# Tuning a minibinder against an Asanoa guanylate kinase-like domain

The target is a guanylate kinase-like domain-containing protein from Asanoa.

Target sequence: MLVLLCGSSGVGRSECLKRLVADHGWAMVPWLTTRAPRDGERDRIPVSREAFEDADRAGSIFYRFEFHGHHYAILRRAVRAAVESPLPHGTDVLPSSLAAFDEVSRVAIGISADAFDLGARLRAAGRGQRQLTAELESRLLFEPSVADRIDRVLVSHEGKLAELAGELAALPFASLVRPRA

Starting binder: MISDDKPLTKEDIEEFAKNIDEYSSEEKLAFAFRILDSPRFKGEDGTYHVQALELIIDKVRSED

Modelled complex:
Amino acid sequence: MLVLLCGSSGVGRSECLKRLVADHGWAMVPWLTTRAPRDGERDRIPVSREAFEDADRAGSIFYRFEFHGHHYAILRRAVRAAVESPLPHGTDVLPSSLAAFDEVSRVAIGISADAFDLGARLRAAGRGQRQLTAELESRLLFEPSVADRIDRVLVSHEGKLAELAGELAALPFASLVRPRA
Amino acid sequence: MISDDKPLTKEDIEEFAKNIDEYSSEEKLAFAFRILDSPRFKGEDGTYHVQALELIIDKVRSED
């Protein structure tokens, strides 16, 4: 079962995926990246630009994009393994990347920020920009091209990642899964 | 500066993106909300607007 997580970016979704793997029997689908390697990073596989382009020339890449001068790719065999597995395989995707997965069987889950929590916490000047940014990210889930590809939206509350992971793990994926187009 | 009274064109968004470093974070966010509220271009699925918003949001975050 391939499960795409989309919405409010940042450490929250990555941390939620780690909890799903540790506590709920999920697998994590990593992305190849050309950015600098980090120790212990499990959701990224750092590669040289040459190795990245070799993989592309070999036809190994399912989908690739560029973001802030770095390249990212998800491998065809990783997508196939996730789709064919009875276990949920989670990965983070940008809203604009959802369309690439129309051709595979998958579930897409939007993660929205709680507008009340944001408003109450972000009245200080510097936090006002964080509130507006999180609101924009959450609103991307409702863009027609994004919303048409989202199967369920869950609300993330600050400090409650374990609860969010529990909600994700309890979703009826067999009923939500979108067959390939 | 792009007028709030006119519908945003693709050229307006491209001009903003080309000059994005000339704007404050507050100005970037204001333009992003204007992109959200703008009619989508005919014959397009809105992907262009989503990509523009993703880049603006990330640019603002990198400045924090």
């Amino acid at each position: 079962m391939l499960v795409l997580l989309c919405g409010s970016s940042g450490v929250g979704r990555s941390e939620c995926l780690k909890r799903l793997v540790a506590d709920h029997g999920w697998a994590m689908v990593p992305w190849l990246t050309t950015r600098a390697p980090r120790d212990g990073e499990r959701d990224r596989i750092p590669v040289s630009r040459e190795a990245f382009e070799d993989a592309d020339r070999a036809g190994s890449i399912f989908y690739r994009f560029e973001f802030h001068g770095h390249h990212y790719a998800i491998l065809r065999r990783a997508v196939r393994a996730a789709v064919e597995s009875p276990l949920p395989h989670g990965t983070d995707v940008l809203p604009s990347s959802l369309a690439a997965f129309d051709e595979v069987s998958r579930v897409a889950i939007g993660i929205s920020a709680d507008a009340f929590d944001l408003g109450a916490r972000l009245r200080a000047a510097g936090r006002g920009q964080r509130q507006l940014t999180a609101e924009l990210e959450s609103r991307l889930l409702f863009e027609p091209s994004v919303a048409d590809r989202i199967d369920r939206v869950l609300v993330s509350h600050e400090g409650k990642l374990a609860e969010l992971a529990g909600e994700l793990a309890a979703l009826p994926f067999a009923s939500l899964v979108r067959p390939r187009a | 500066m792009i007028s709030d009274d006119k519908p945003l064109t693709k050229e307006d968004i491209e001009e903003f993106a080309k000059n994005i470093d000339e704007y404050s974070s507050e100005e970037k966010l204001a333009f992003a909300f204007r992109i959200l509220d703008s009619p989508r271009f005919k014959g397009e699925d809105g992907t262009y607007h989503v990509q523009a918003l993703e880049l603006i949001i990330d640019k603002v975050r990198s400045e924090d």

Every structure and binding effect described here is a computer prediction, not a measurement.

## Where binder helices 2 and 3 meet the target

Step 1: what do the mutations F33Y and E54D do? The binder's F33 rests on target L132, E135 and L136. Its E54 lies against target L94, P95 and S96, hydrogen bonding to the side chain and backbone of S96.

Result: predicted affinity decreases, so the starting binder remains the parent sequence. Y33 adds hydrogen bonds to target E135 and the L132 backbone. The shorter D54 still bonds to S96 but no longer reaches L94, and binder D58 loses target H68. These losses may outweigh the new bonds.

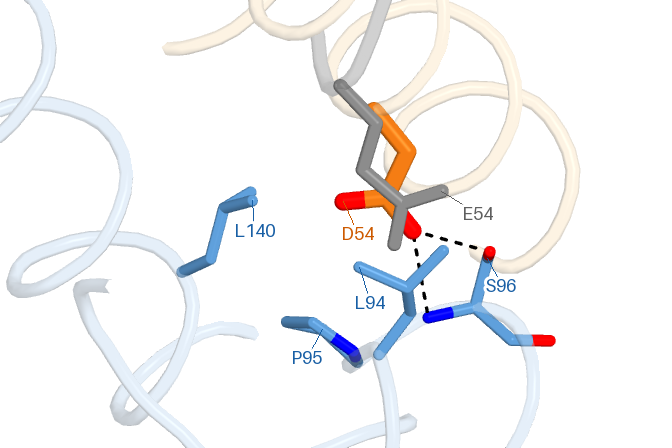
E54D beside target L94, P95, S96 and L140, with the old side chain gray, the new one orange and the target blue. The close-ups each come from a single predicted structure, whose polar contacts are dashed; the description keeps to bonds found in a majority of the models.

Step 2: how does the binder respond to T47N and E54A? T47 only grazes target S145, while E54 supplies the bonds to S96.

Result: predicted affinity decreases sharply, and the binder cannot be placed reliably. Alanine has no side-chain hydrogen bonding to offer, which makes E54A the likelier cause.

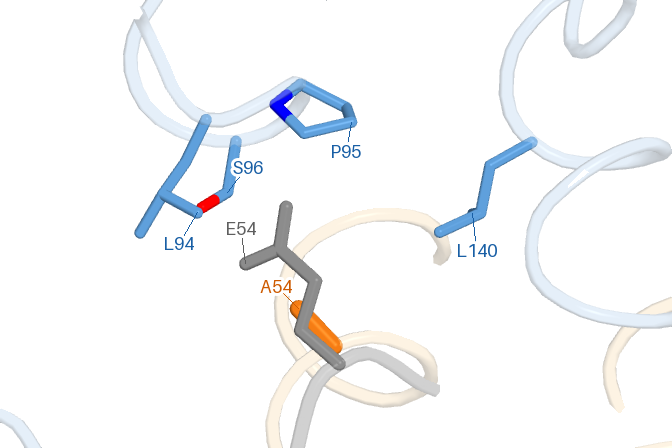
E54A with target L94, P95, S96 and L140.

Step 3: what about L36N with V50Q? L36 leans on target R139, and V50 nestles among target P95, S96, E143 and V146.

Result: there is a large decrease in predicted affinity, with no trustworthy complex to inspect. Glutamine plausibly brings too much length and polarity to the valine's partly hydrophobic niche.

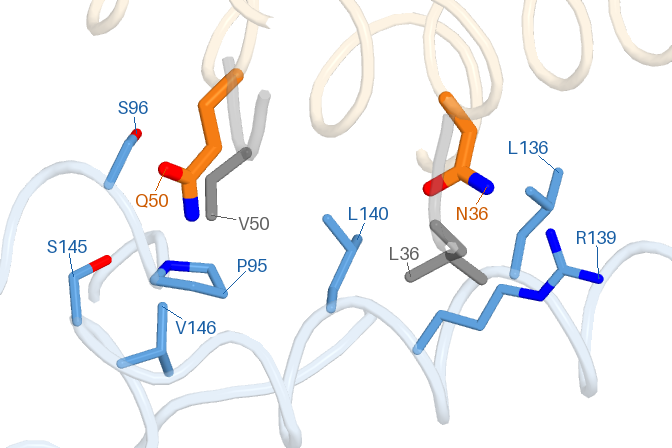
V50Q and L36N near target P95, S96, R139 and V146.

## Helix 2 and the binder's tail

Step 4: what follows from A32L and F33Q? Both original residues touch target L136, and F33 also covers L132 and E135.

Result: predicted affinity decreases steeply. The binder shifts, with L32 moving onto target L132 and Q33 hydrogen bonding to target R127. Binder R40 loses its salt bridge to target E143. Extra bulk at 32, a missing ring at 33, or both could unseat the helix.

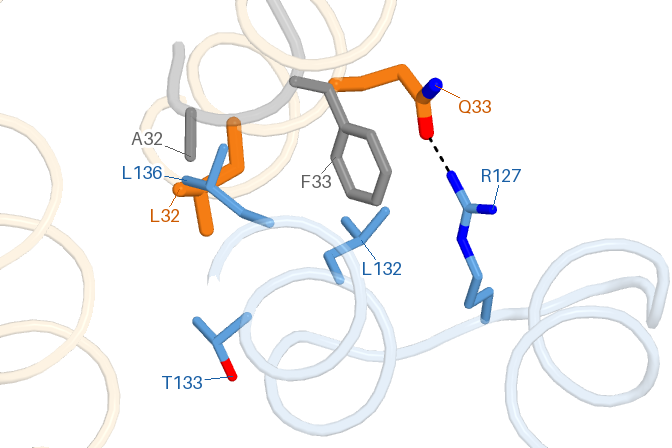
F33Q and A32L near target R127, L132 and L136, with the old binder laid onto the new pose.

Step 5: how do E26I and F33V fare? E26 brushes target Q129, while F33 spans L132, E135 and L136.

Result: the pair decreases predicted affinity. I26 finds no lasting partner, and V33 touches target L118 instead of the phenylalanine's neighbors. Valine is hydrophobic, but probably too small to cover the same surface.

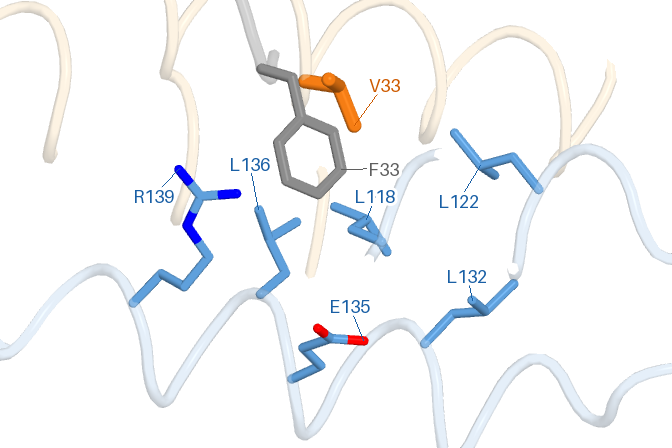
F33V among target L118, L132, E135 and L136.

Step 6: what happens with A32G and D64E? A32 sits on target L136, and D64, at the binder's C-terminus, just reaches target R130.

Result: predicted affinity increases, and this variant becomes the parent sequence. G32 only skims L136, and E64 lightly touches target Q129, R130 and T133. Binder L29 gains target T133 and binder V60 gains Q129, while binder D45 slips off S145. Removing a methyl group may let the binder settle differently, but the mutated residues' faint contacts explain little.

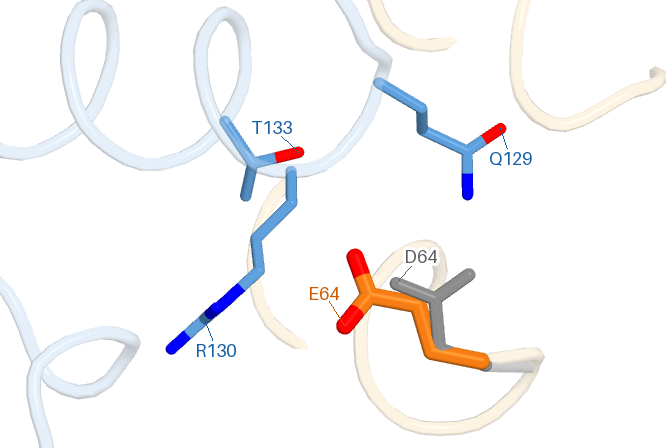
D64E near target Q129, R130 and T133, with the old binder laid onto the new pose.

## Around target L136, L140 and H68

Step 7: what is the effect of L53I and D58A? In the parent sequence, L53 lies on target L136 and L140, and D58 on target F67.

Result: an increase in predicted affinity carries both mutations forward. I53 and A58 keep the same partners, though binder L55 loses target H68. A methyl group may suit the F67 ring better than a carboxylate, which is costly to strip of water. Isoleucine's branching could also improve the fit.

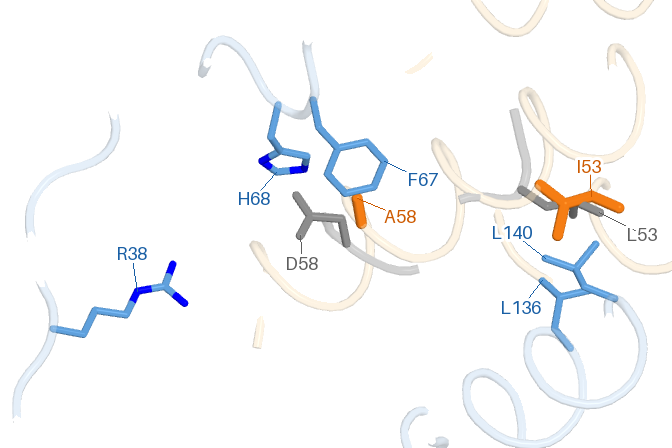
L53I and D58A with target F67, H68, L136 and L140.

Step 8: where do L36S and L55Y lead? L36 now contacts target L136, R139 and E143, while L55 has no consistent partner.

Result: predicted affinity increases, and both mutations join the parent sequence. S36 hydrogen bonds to R139, while Y55 packs against target H68 and bonds to it through the binder backbone. Binder F33 also picks up target L132. A small hydroxyl beside arginine and a ring beside histidine are both reasonable matches, so either could account for the gain.

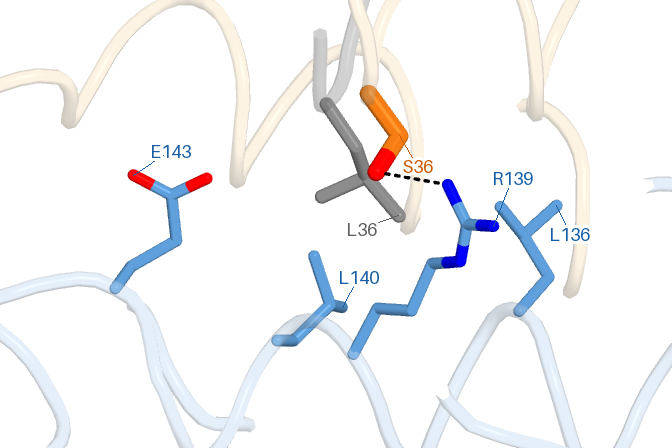
L36S with target L136, R139, L140 and E143.

Step 9: what do D45P and I53F change? D45 makes glancing contact with target S145, and I53 rests on L136 and L140.

Result: predicted affinity decreases greatly, and no dependable binding mode emerges. A phenyl ring may overfill a space that accepts leucine or isoleucine. Proline could also distort the loop before helix 3.

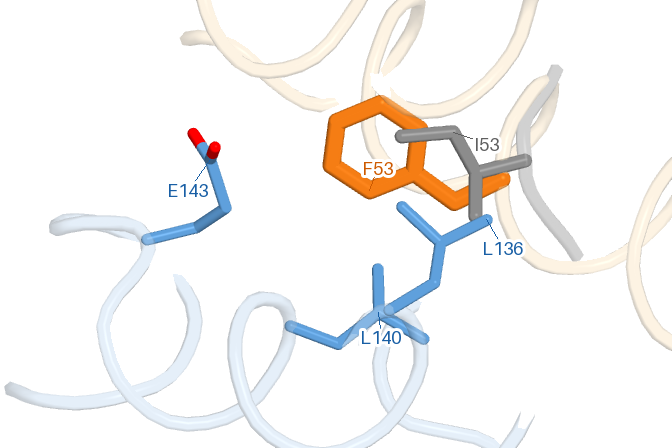
I53F beside target L136, L140 and E143.

## The target's acidic residues

Step 10: what comes of R40I and R61Q? R40 forms a salt bridge with target E143. R61 forms one with target E137 and touches T133, but also sits near the like-charged R13 of the target.

Result: predicted affinity decreases. I40 meets target P144, and Q61 keeps T133 while hydrogen bonding to target S9. Both salt bridges are gone, as are binder E54's contacts with F67 and L94 and Y55's bond to H68. The charge pairs seem worth more than any relief from R13.

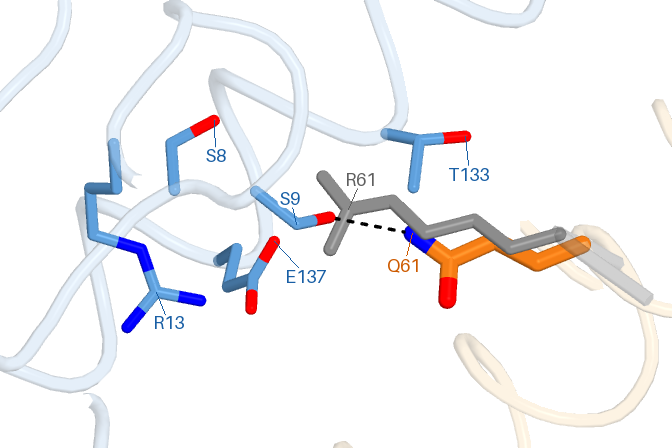
R61Q among target S9, R13, T133 and E137.

## Helix 3 and its neighbors

Step 11: how do V50S and A58F turn out? V50 is surrounded by target P95, S96, L140, E143 and V146, and A58 touches target F67.

Result: a large decrease in predicted affinity follows. S50 hardly touches its surroundings. F58 still meets F67, but target H68 loses its bond to binder Y55 and its contact with binder K59. Serine probably underfills the niche, and the new ring may crowd the area around H68.

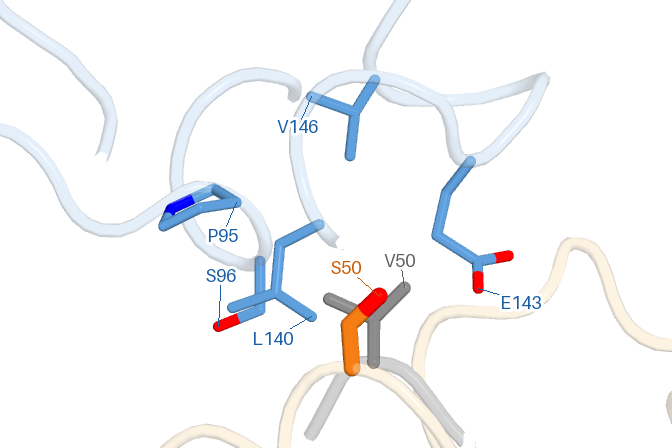
V50S among target P95, S96, L140, E143 and V146.

Step 12: what if F33Y is paired with E54P? F33 now contacts target L122, L132, E135, L136 and R139. E54 bonds to target S96 and packs along F67, L94 and P95.

Result: predicted affinity decreases drastically, leaving the binder's position uncertain. Tyrosine at 33 still allowed a modelled complex in step 1, so proline is the stronger suspect. It removes the side-chain bonds to S96 and tends to kink helices.

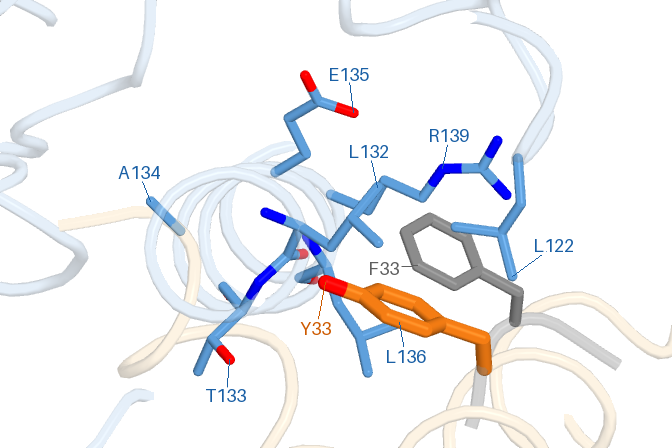
F33Y near target L122, L132, E135, L136 and R139, with the variant laid onto the earlier design's pose.

Step 13: what do E26N and V50F bring? E26 skims target Q129, while V50 occupies the niche lined by P95, L140 and V146.

Result: predicted affinity decreases by a wide margin. N26 makes the same faint contact, but F50 retains only target S96 and E143. Binder E54 loses F67 and L94, and Y55 loses its bond to H68. The ring looks too big, which together with the glutamine and serine variants suggests a site selective for both size and hydrophobicity.

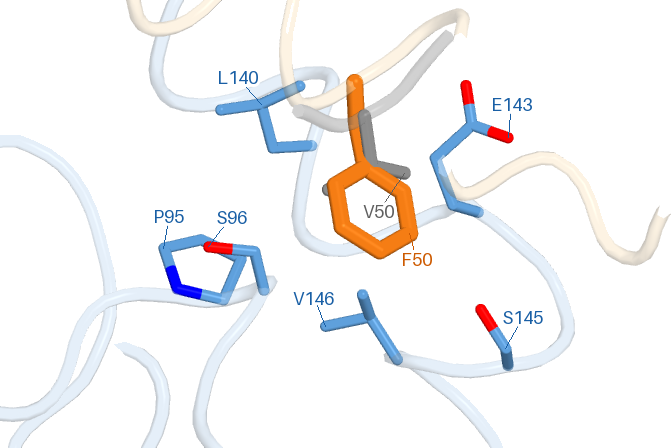
V50F with target P95, S96, L140, E143 and V146.

Step 14: what is the outcome of Y55I and I57L? Y55 engages target H68, and I57 lies across target T133, L136 and E137.

Result: the change decreases predicted affinity. L57 keeps the same partners, but I55 has no stable contact, and binder E54 loses target L94. Like the earlier leucine, isoleucine seems less able than tyrosine to hold H68, though I57L may contribute.

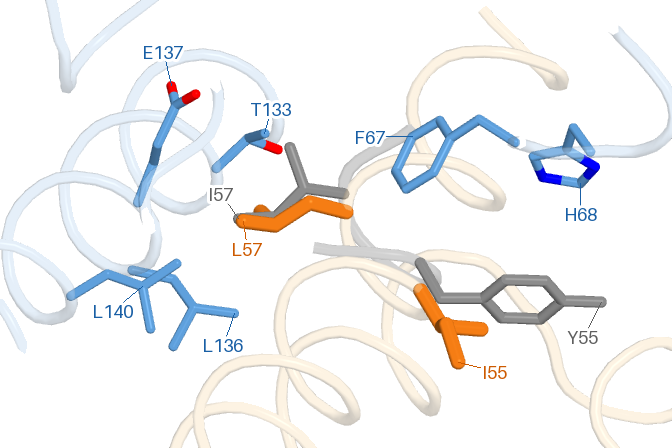
I57L and Y55I with target H68, T133, L136 and E137.

Step 15: how does E54I work out alongside K59Y? E54 carries the hydrogen bonds to target S96, and K59 lies against target H68.

Result: predicted affinity decreases heavily, and the model finds no convincing complex. Isoleucine, like alanine and proline, lacks a polar side chain to bond with S96. That is the likely problem, although K59Y is never tested alone.

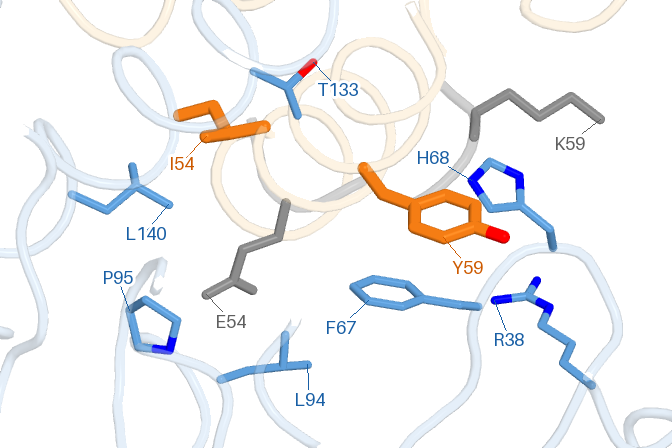
E54I and K59Y near target F67, H68, L94 and P95, with the variant laid onto the earlier design's pose.

## What the target wants

The best design comes from step 8 and carries A32G, L36S, L53I, L55Y, D58A and D64E. Its predicted affinity is far higher than the starting binder's, and its interface is modelled with confidence.

Final binder: MISDDKPLTKEDIEEFAKNIDEYSSEEKLAFGFRISDSPRFKGEDGTYHVQAIEYIIAKVRSEE

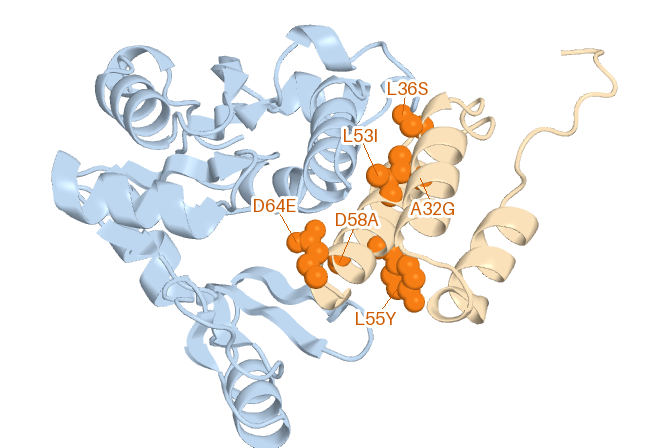
The whole final complex, with the target pale blue, the binder pale orange and side chains that differ from the start as orange spheres.

Because the mutations come in pairs, preferences at single positions are inferences. For the core, the predictions favor hydrophobic binder residues of well-matched size: phenylalanine at 33 over target L132 and L136, valine at 50 among P95, L140 and V146, and isoleucine at 53 and 57 along L136. They also favor small residues at binder positions 32 and 58, and tyrosine at 55 against target H68.

The favored polar contacts are binder E54 with target S96, binder S36 and D37 with target R139, and the binder's R40 and R61 with target E143 and E137, respectively.

The predictions argue against a nonpolar residue at 54, a polar one at 50, and bulky rings at 50, 53 or 58. They also discourage shrinking F33, placing proline in helix 3, or giving up the pair of arginine salt bridges.